# Designing a minibinder against a RelE/ParE family toxin

The target was a RelE/ParE family toxin from a type II toxin-antitoxin system of Bacillota.

Target sequence: MRVQWRSSAIKSLLELDNWRASLELPSIAGYLKNTIHSYFEQQDFSVYIPGRHVLIRNLPVDLRMVLISVGKSDPYKVFYRIVDNSIEIFLIRHPNQRPL

Its binding site combined a helical surface, running from S7 to S22 and taking in A29, G30 and K33, with a strand bearing R2, Q4 and W5 and the adjoining loop residue R6. The binder was a 94-residue minibinder.

Starting binder: NEELSEEEALEEEMRQWDRFFEANPDITLEDYESMPKKDIVKLFVRTAGYEGVSEEEVEKIAEEILRELEEMGEKDLLSFLRNLAKVVRRRLNQ

Modelled complex:
Amino acid sequence: MRVQWRSSAIKSLLELDNWRASLELPSIAGYLKNTIHSYFEQQDFSVYIPGRHVLIRNLPVDLRMVLISVGKSDPYKVFYRIVDNSIEIFLIRHPNQRPL
Amino acid sequence: NEELSEEEALEEEMRQWDRFFEANPDITLEDYESMPKKDIVKLFVRTAGYEGVSEEEVEKIAEEILRELEEMGEKDLLSFLRNLAKVVRRRLNQ
Repeated sequence: MRVQWRSSAIKSLLELDNWRASLELPSIAGYLKNTIHSYFEQQDFSVYIPGRHVLIRNLPVDLRMVLISVGKSDPYKVFYRIVDNSIEIFLIRHPNQRPL
Repeated sequence: NEELSEEEALEEEMRQWDRFFEANPDITLEDYESMPKKDIVKLFVRTAGYEGVSEEEVEKIAEEILRELEEMGEKDLLSFLRNLAKVVRRRLNQ
């Protein structure tokens, strides 16, 4: 399947890096993007569709949330859908990002 | 105002991203990767604090910013976008 990154997902990667910079942590957005992209490329969606259905305000109603491990940190929440044999990625969140 | 903290600078860059992506919600990462870099910069300039500028002025500003970004040696699109916000913030504060 082809993997597409929507504007909302790009924004969330840039926001993650800014949050990390405020904590004096190095950029991770490029590494995270590549890890997530590879995760979806390795899935066989004819066998299993990972994650659970979720409803997010102002995003499509058919999103799924999957937890993707990146290094040794807590898993990232990745919000996606499948449309016309493509994966569309809408949002990436770290569990602790929002409390800043 | 002349002494923006690192935190204040990052907050301003996030506000620029909010404005930019709200103005361009349908553009994907793949679309950006296929776009001329100058066109990305022009879109960003139109949503930043350059109020009241003509399209001719947008073109000139974008060329200057792009030249500066090329000197920084961006390696991928996300790094390019991050540096773009920093350059625009700095230029608007001068």

All structures and binding effects described here came from prediction, not from laboratory tests. Each mutant was built on the best design so far and compared with it, and edited positions always refer to the binder.

## Helix 5 and the target's helical face

The binder was changed from L to F at position 78, and the predicted outcome was an improvement. The leucine had rested against target L13, A29 and K33; the phenylalanine also reached L14 and G30. A broad ring probably covered this largely nonpolar patch better, especially where glycine left room. Binder R82 also traded its salt bridge with target D17 for a hydrogen bond to N18. The edit was carried forward.

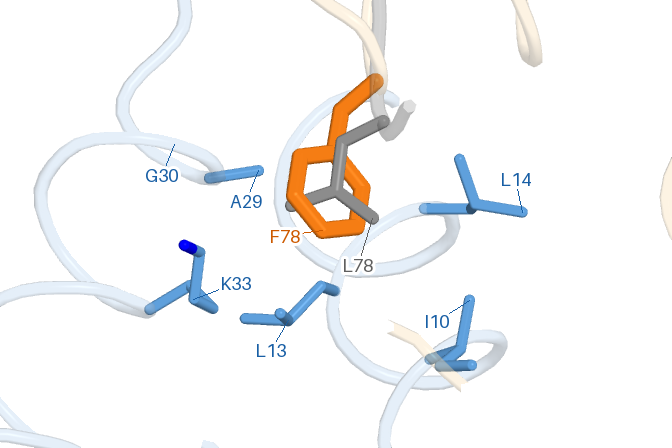
L to F at position 78, near target I10, L13, L14, A29, G30 and K33, with the old side chain gray, the new one orange and target residues blue. In every panel, a dashed line is a polar contact in that particular model; the text follows the consensus of the predictions, so the two can differ.

## Helix 2 and its surroundings

With L to E at position 29, the modelled complex seemed far more loosely bound. The glutamate kept the leucine's neighbors, target W5, I10 and K33, adding a backbone hydrogen bond to W5 and a salt bridge to K33. Binder E33, however, lost its own bridge to that lysine. Placing a charge against tryptophan and isoleucine likely cost more than the new bonds repaid.

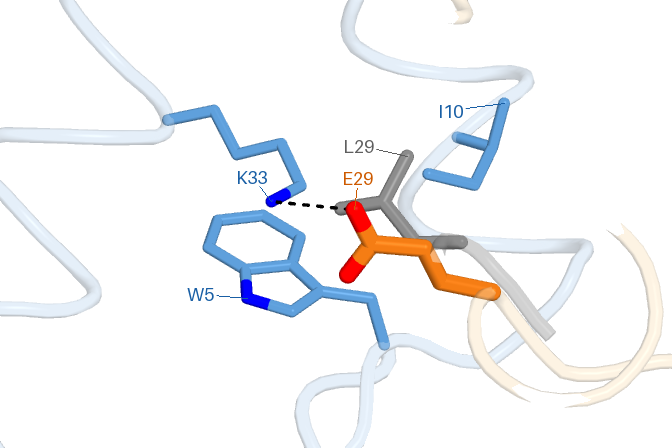
L to E at position 29, with target W5, I10 and K33.

In the predictions, E to Q at position 33 appeared to compromise binding severely. The glutamate had formed a salt bridge with target K33, whereas the neutral glutamine only grazed it. Losing that attraction was a plausible cause in this design.

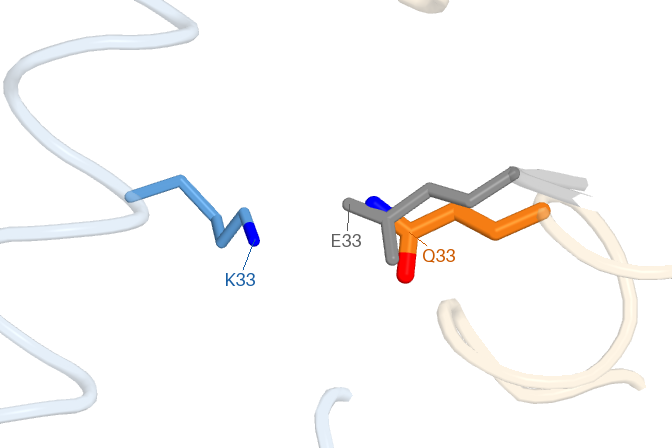
E to Q at position 33, with target K33.

With E to I at position 30 in place, the binder was predicted to underperform the best design so far. Neither side chain touched the target consistently, and backbone hydrogen bonds were gained elsewhere, so the contacts did not explain the decline.

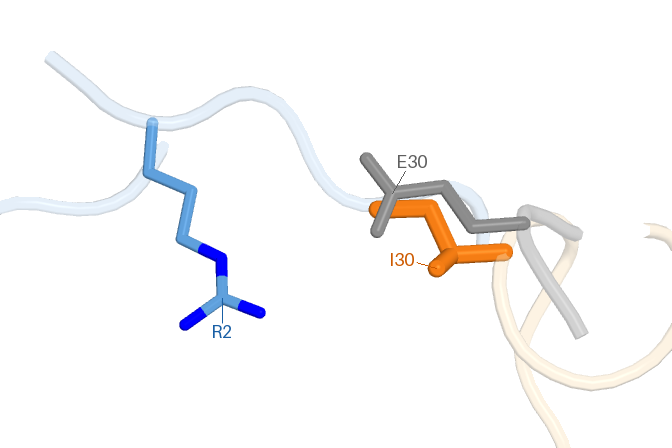
E to I at position 30, with target R2.

## Helix 1 and the patch under position 78

All told, the mutant with Q to M at position 16 and F to N at position 21 was predicted to bind more strongly. Position 16 had no lasting target contact before or after. F21 had leaned on target S7, I10 and K11, while the smaller asparagine settled against S7 and hydrogen-bonded to it, a natural pairing of polar groups. The binder's loop gained backbone hydrogen bonds, from P25 to target R6 and from I27 to S7.

Binder E33 lost its salt bridge to target K33, so that bridge was evidently not needed in every design. Both edits were carried forward, and neither could be credited alone.

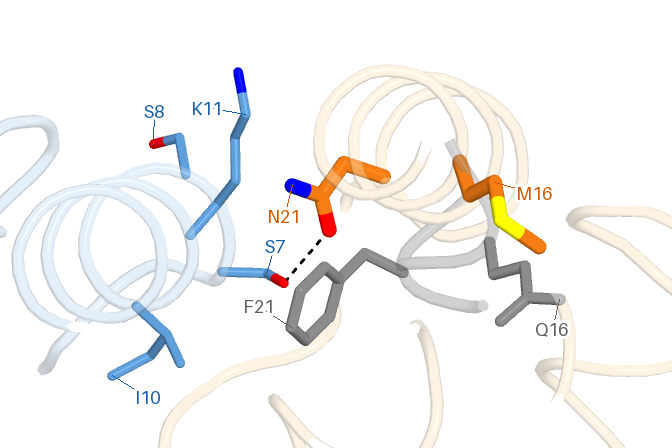
F to N at position 21 and Q to M at position 16, with target S7, S8, I10 and K11.

Introducing F to K at position 78 lowered predicted binding sharply. The ring had been lying across target I10, L13, L14, A29, G30 and K33, and with lysine the binder could not be placed reliably. A positive charge probably fitted poorly on a greasy patch already bordered by a target lysine.

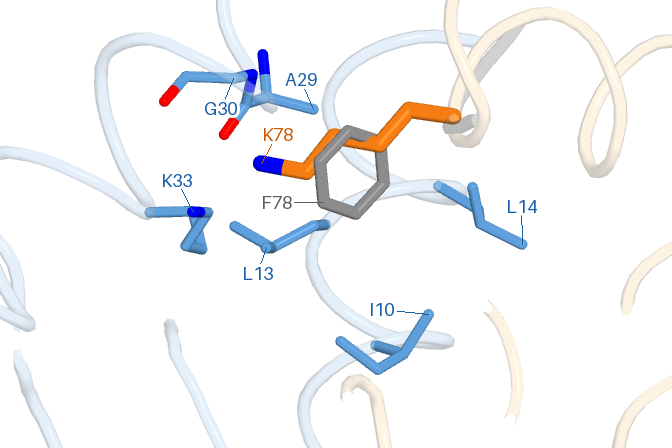
F to K at position 78, laid onto the earlier design's pose, with target I10, L13, L14, A29, G30 and K33.

Two edits came together, E to H at position 11 and D to A at position 18, and the predicted outcome was a steep decline. E11 had only brushed target R98, while D18 had formed a salt bridge with target K11. No dependable binding arrangement emerged. The missing bridge was the more obvious suspect, but neither edit was tested separately.

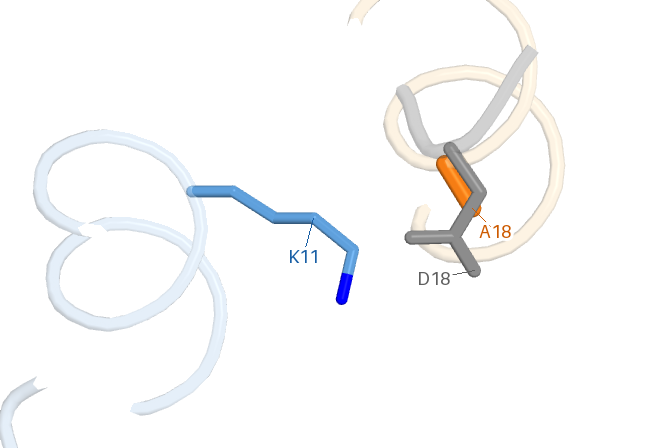
D to A at position 18, with target K11.

With N to G at position 21 and F to V at position 78, the modelled complex seemed much more loosely bound. Glycine gave up the hydrogen bond to target S7, and valine reached only L13 and A29 of the patch the ring had covered. Binder I27 also lost its hold on S7. Either truncation could have mattered, and salt bridges gained elsewhere did not rescue the mutant.

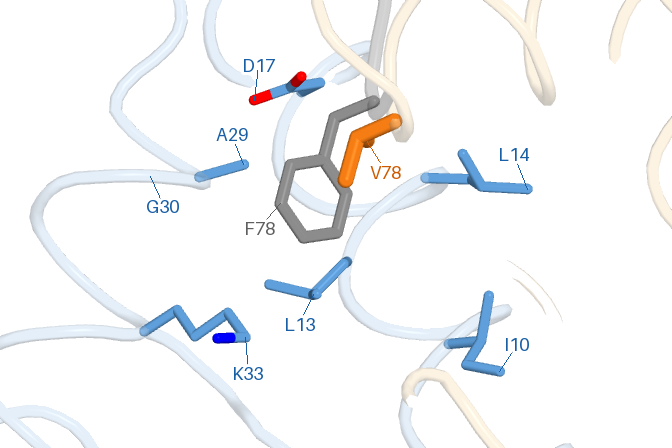
F to V at position 78, with target I10, L13, L14, D17, A29, G30 and K33.

## The loop and the flanking helices

In the predictions, P to G at position 25 appeared to be roughly neutral. The proline's backbone had hydrogen-bonded to target R6, whereas the glycine merely skimmed S7. Binder N21 and I27 lost their hydrogen bonds to S7, but D26 gained one to its backbone, plus a salt bridge to R6. The loop seemed to have exchanged one set of polar contacts for a comparable one. The proline stayed.

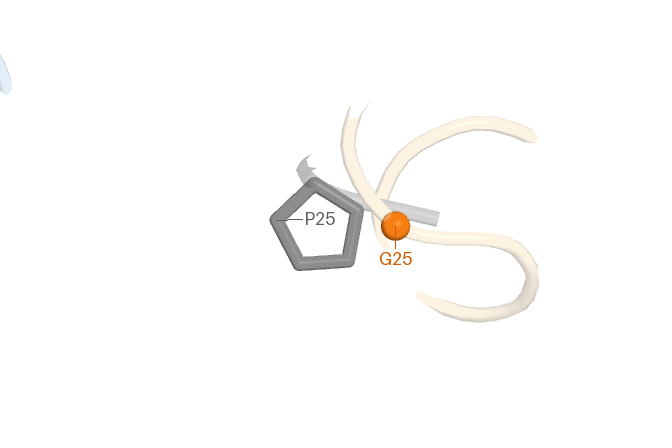
P to G at position 25, with no target residue close enough to be drawn.

With Y to V at position 32 and R to K at position 82 in place, the binder roughly matched the best design so far in predicted binding. Valine kept the tyrosine's contact with target I10 but lost its hydrogen bond to S7. The arginine had lain against target L14 and D17 and hydrogen-bonded to N18; lysine only brushed L14 and N18. New contacts, including binder W17 against target I10, may have compensated. Neither edit was kept.

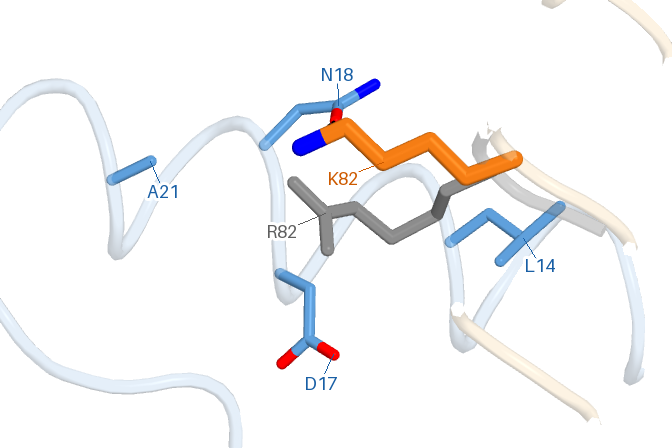
R to K at position 82, with target L14, D17, N18 and A21.

All told, the mutant with M to L at position 14 was predicted to bind far more weakly. Both side chains sat against target K11 and E15, so the contacts offered no explanation. Possibly the flexible, unbranched methionine fitted a space that branched leucine could not.

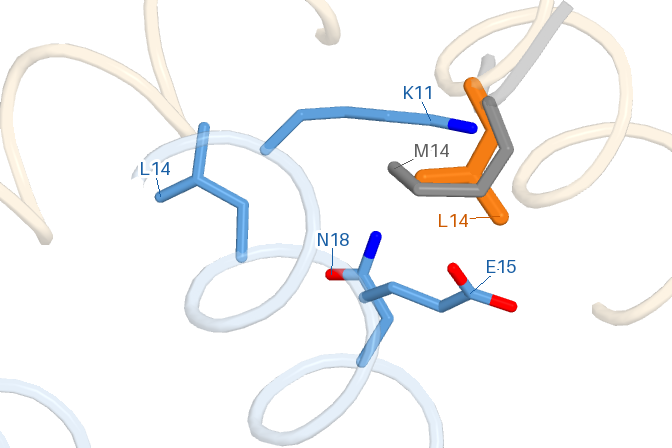
M to L at position 14, with target K11, L14, E15 and N18.

Introducing E to D at position 30 left predicted binding essentially intact. The glutamate had hardly reached target R2, while the aspartate formed a salt bridge with it. Such a pair may add little where water competes for both charges. Taken with the isoleucine mutant, this suggested that an acid of either length suited the position. Glutamate was retained.

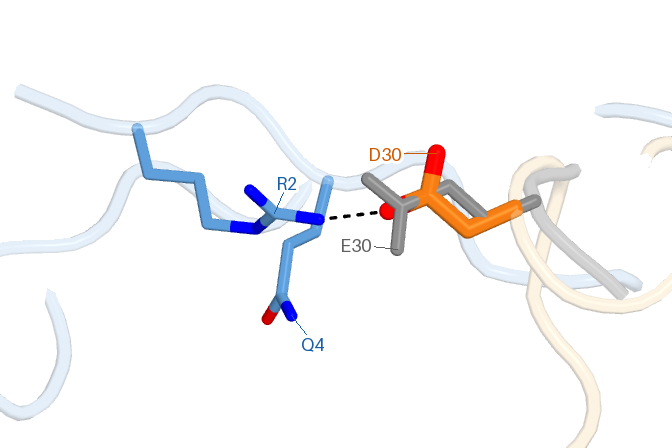
E to D at position 30, with target R2 and Q4.

## Around target N18 and L14

The binder was changed from E to Y at position 13 and from R to M at position 82, and the predicted outcome was a large decline. E13 had made no persistent target contact, while R82 had touched target L14 and D17 and hydrogen-bonded to N18. The mutant had no convincing placement on the target. Methionine lacked the charge that both arginine and lysine offered near acidic D17, but the bulky tyrosine could equally have been responsible.

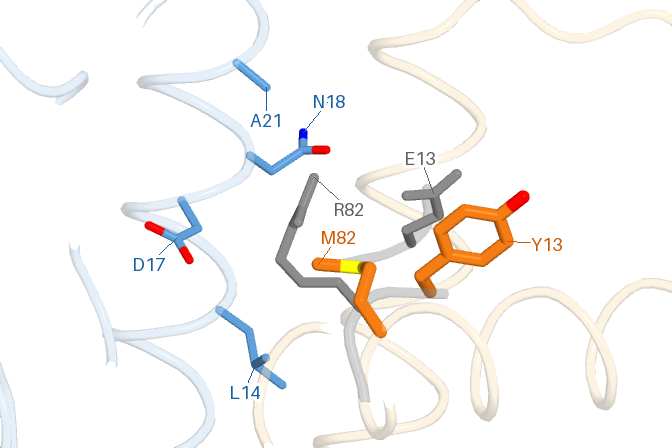
R to M at position 82 and E to Y at position 13, with target L14, D17, N18 and A21.

With L to N at position 10, the modelled complex seemed more tightly bound. Both side chains rested against target N18, but binder E13 and K86 now hydrogen-bonded to that residue as well. A polar neighbor may have let these groups gather around the target's amide more readily than leucine had. The edit was carried forward.

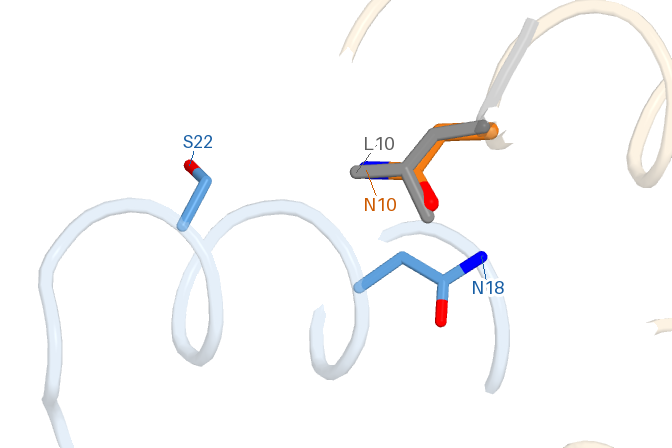
L to N at position 10, with target N18 and S22.

In the predictions, L to K at position 81 appeared to compromise binding badly. The leucine had nestled against target L14, and with lysine no trustworthy complex was obtained. The edit probably put a charge where nonpolar packing was needed, and may also have disturbed the binder's own fold.

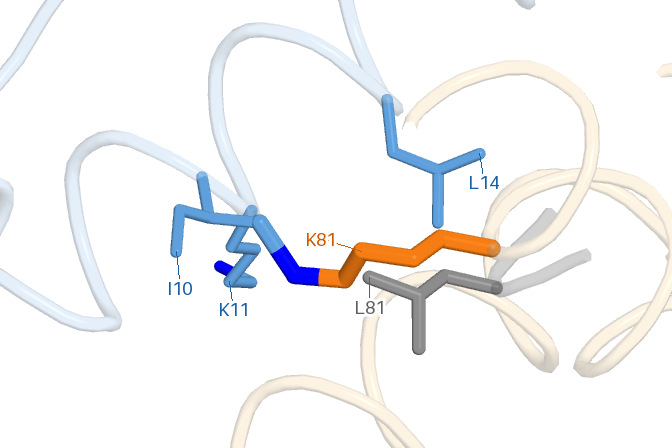
L to K at position 81, with target I10, K11 and L14.

With W to E at position 17 in place, the binder was predicted to fall far short of the best design so far. The tryptophan had covered target K11 and L14, and the mutant found no reliable position on the target. Although glutamate could in principle pair with K11, it presumably could not replace a large ring's contact with the leucine and the lysine's hydrocarbon stem.

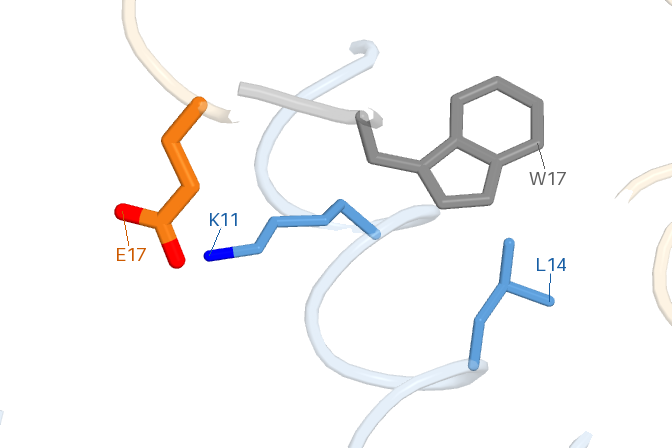
W to E at position 17, laid onto the earlier design's pose, with target K11 and L14.

## What the target wanted from a binder

The best design overall combined L to N at position 10, Q to M at position 16, F to N at position 21 and L to F at position 78. It was predicted to bind far better than the starting binder, with a confidently modelled interface.

Final binder: NEELSEEEANEEEMRMWDRFNEANPDITLEDYESMPKKDIVKLFVRTAGYEGVSEEEVEKIAEEILRELEEMGEKDLFSFLRNLAKVVRRRLNQ

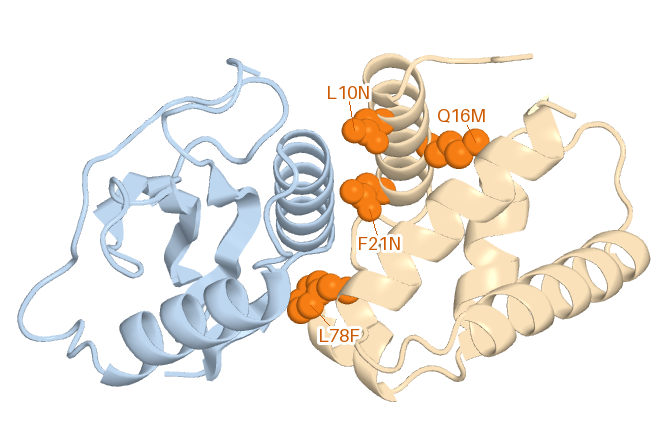
The whole final complex, with the target pale blue, the binder pale orange and side chains that differ from the start as orange spheres.

The predictions favored a nonpolar center. Binder F78 spread over the patch formed by target I10, L13, L14, A29, G30 and K33, while binder W17 and L81 covered target L14, and binder L29 lay against target W5 and I10. At position 14, methionine was strongly preferred to leucine.

Around that center, they favored polar side chains: binder N10 beside target N18, with binder E13, R82 and K86 supplying hydrogen bonds to it, and an acid at position 30 near target R2. Binder N21 at target S7 and binder D18 at target K11 also looked worth keeping, though both were edited only in pairs. Glutamate beat glutamine at position 33 in the one design tested. Position 25 tolerated glycine, and positions 32 and 82 together tolerated valine and lysine.

Above all, the predictions argued against putting charges at positions 17, 29, 78 or 81, even where a new salt bridge was on offer.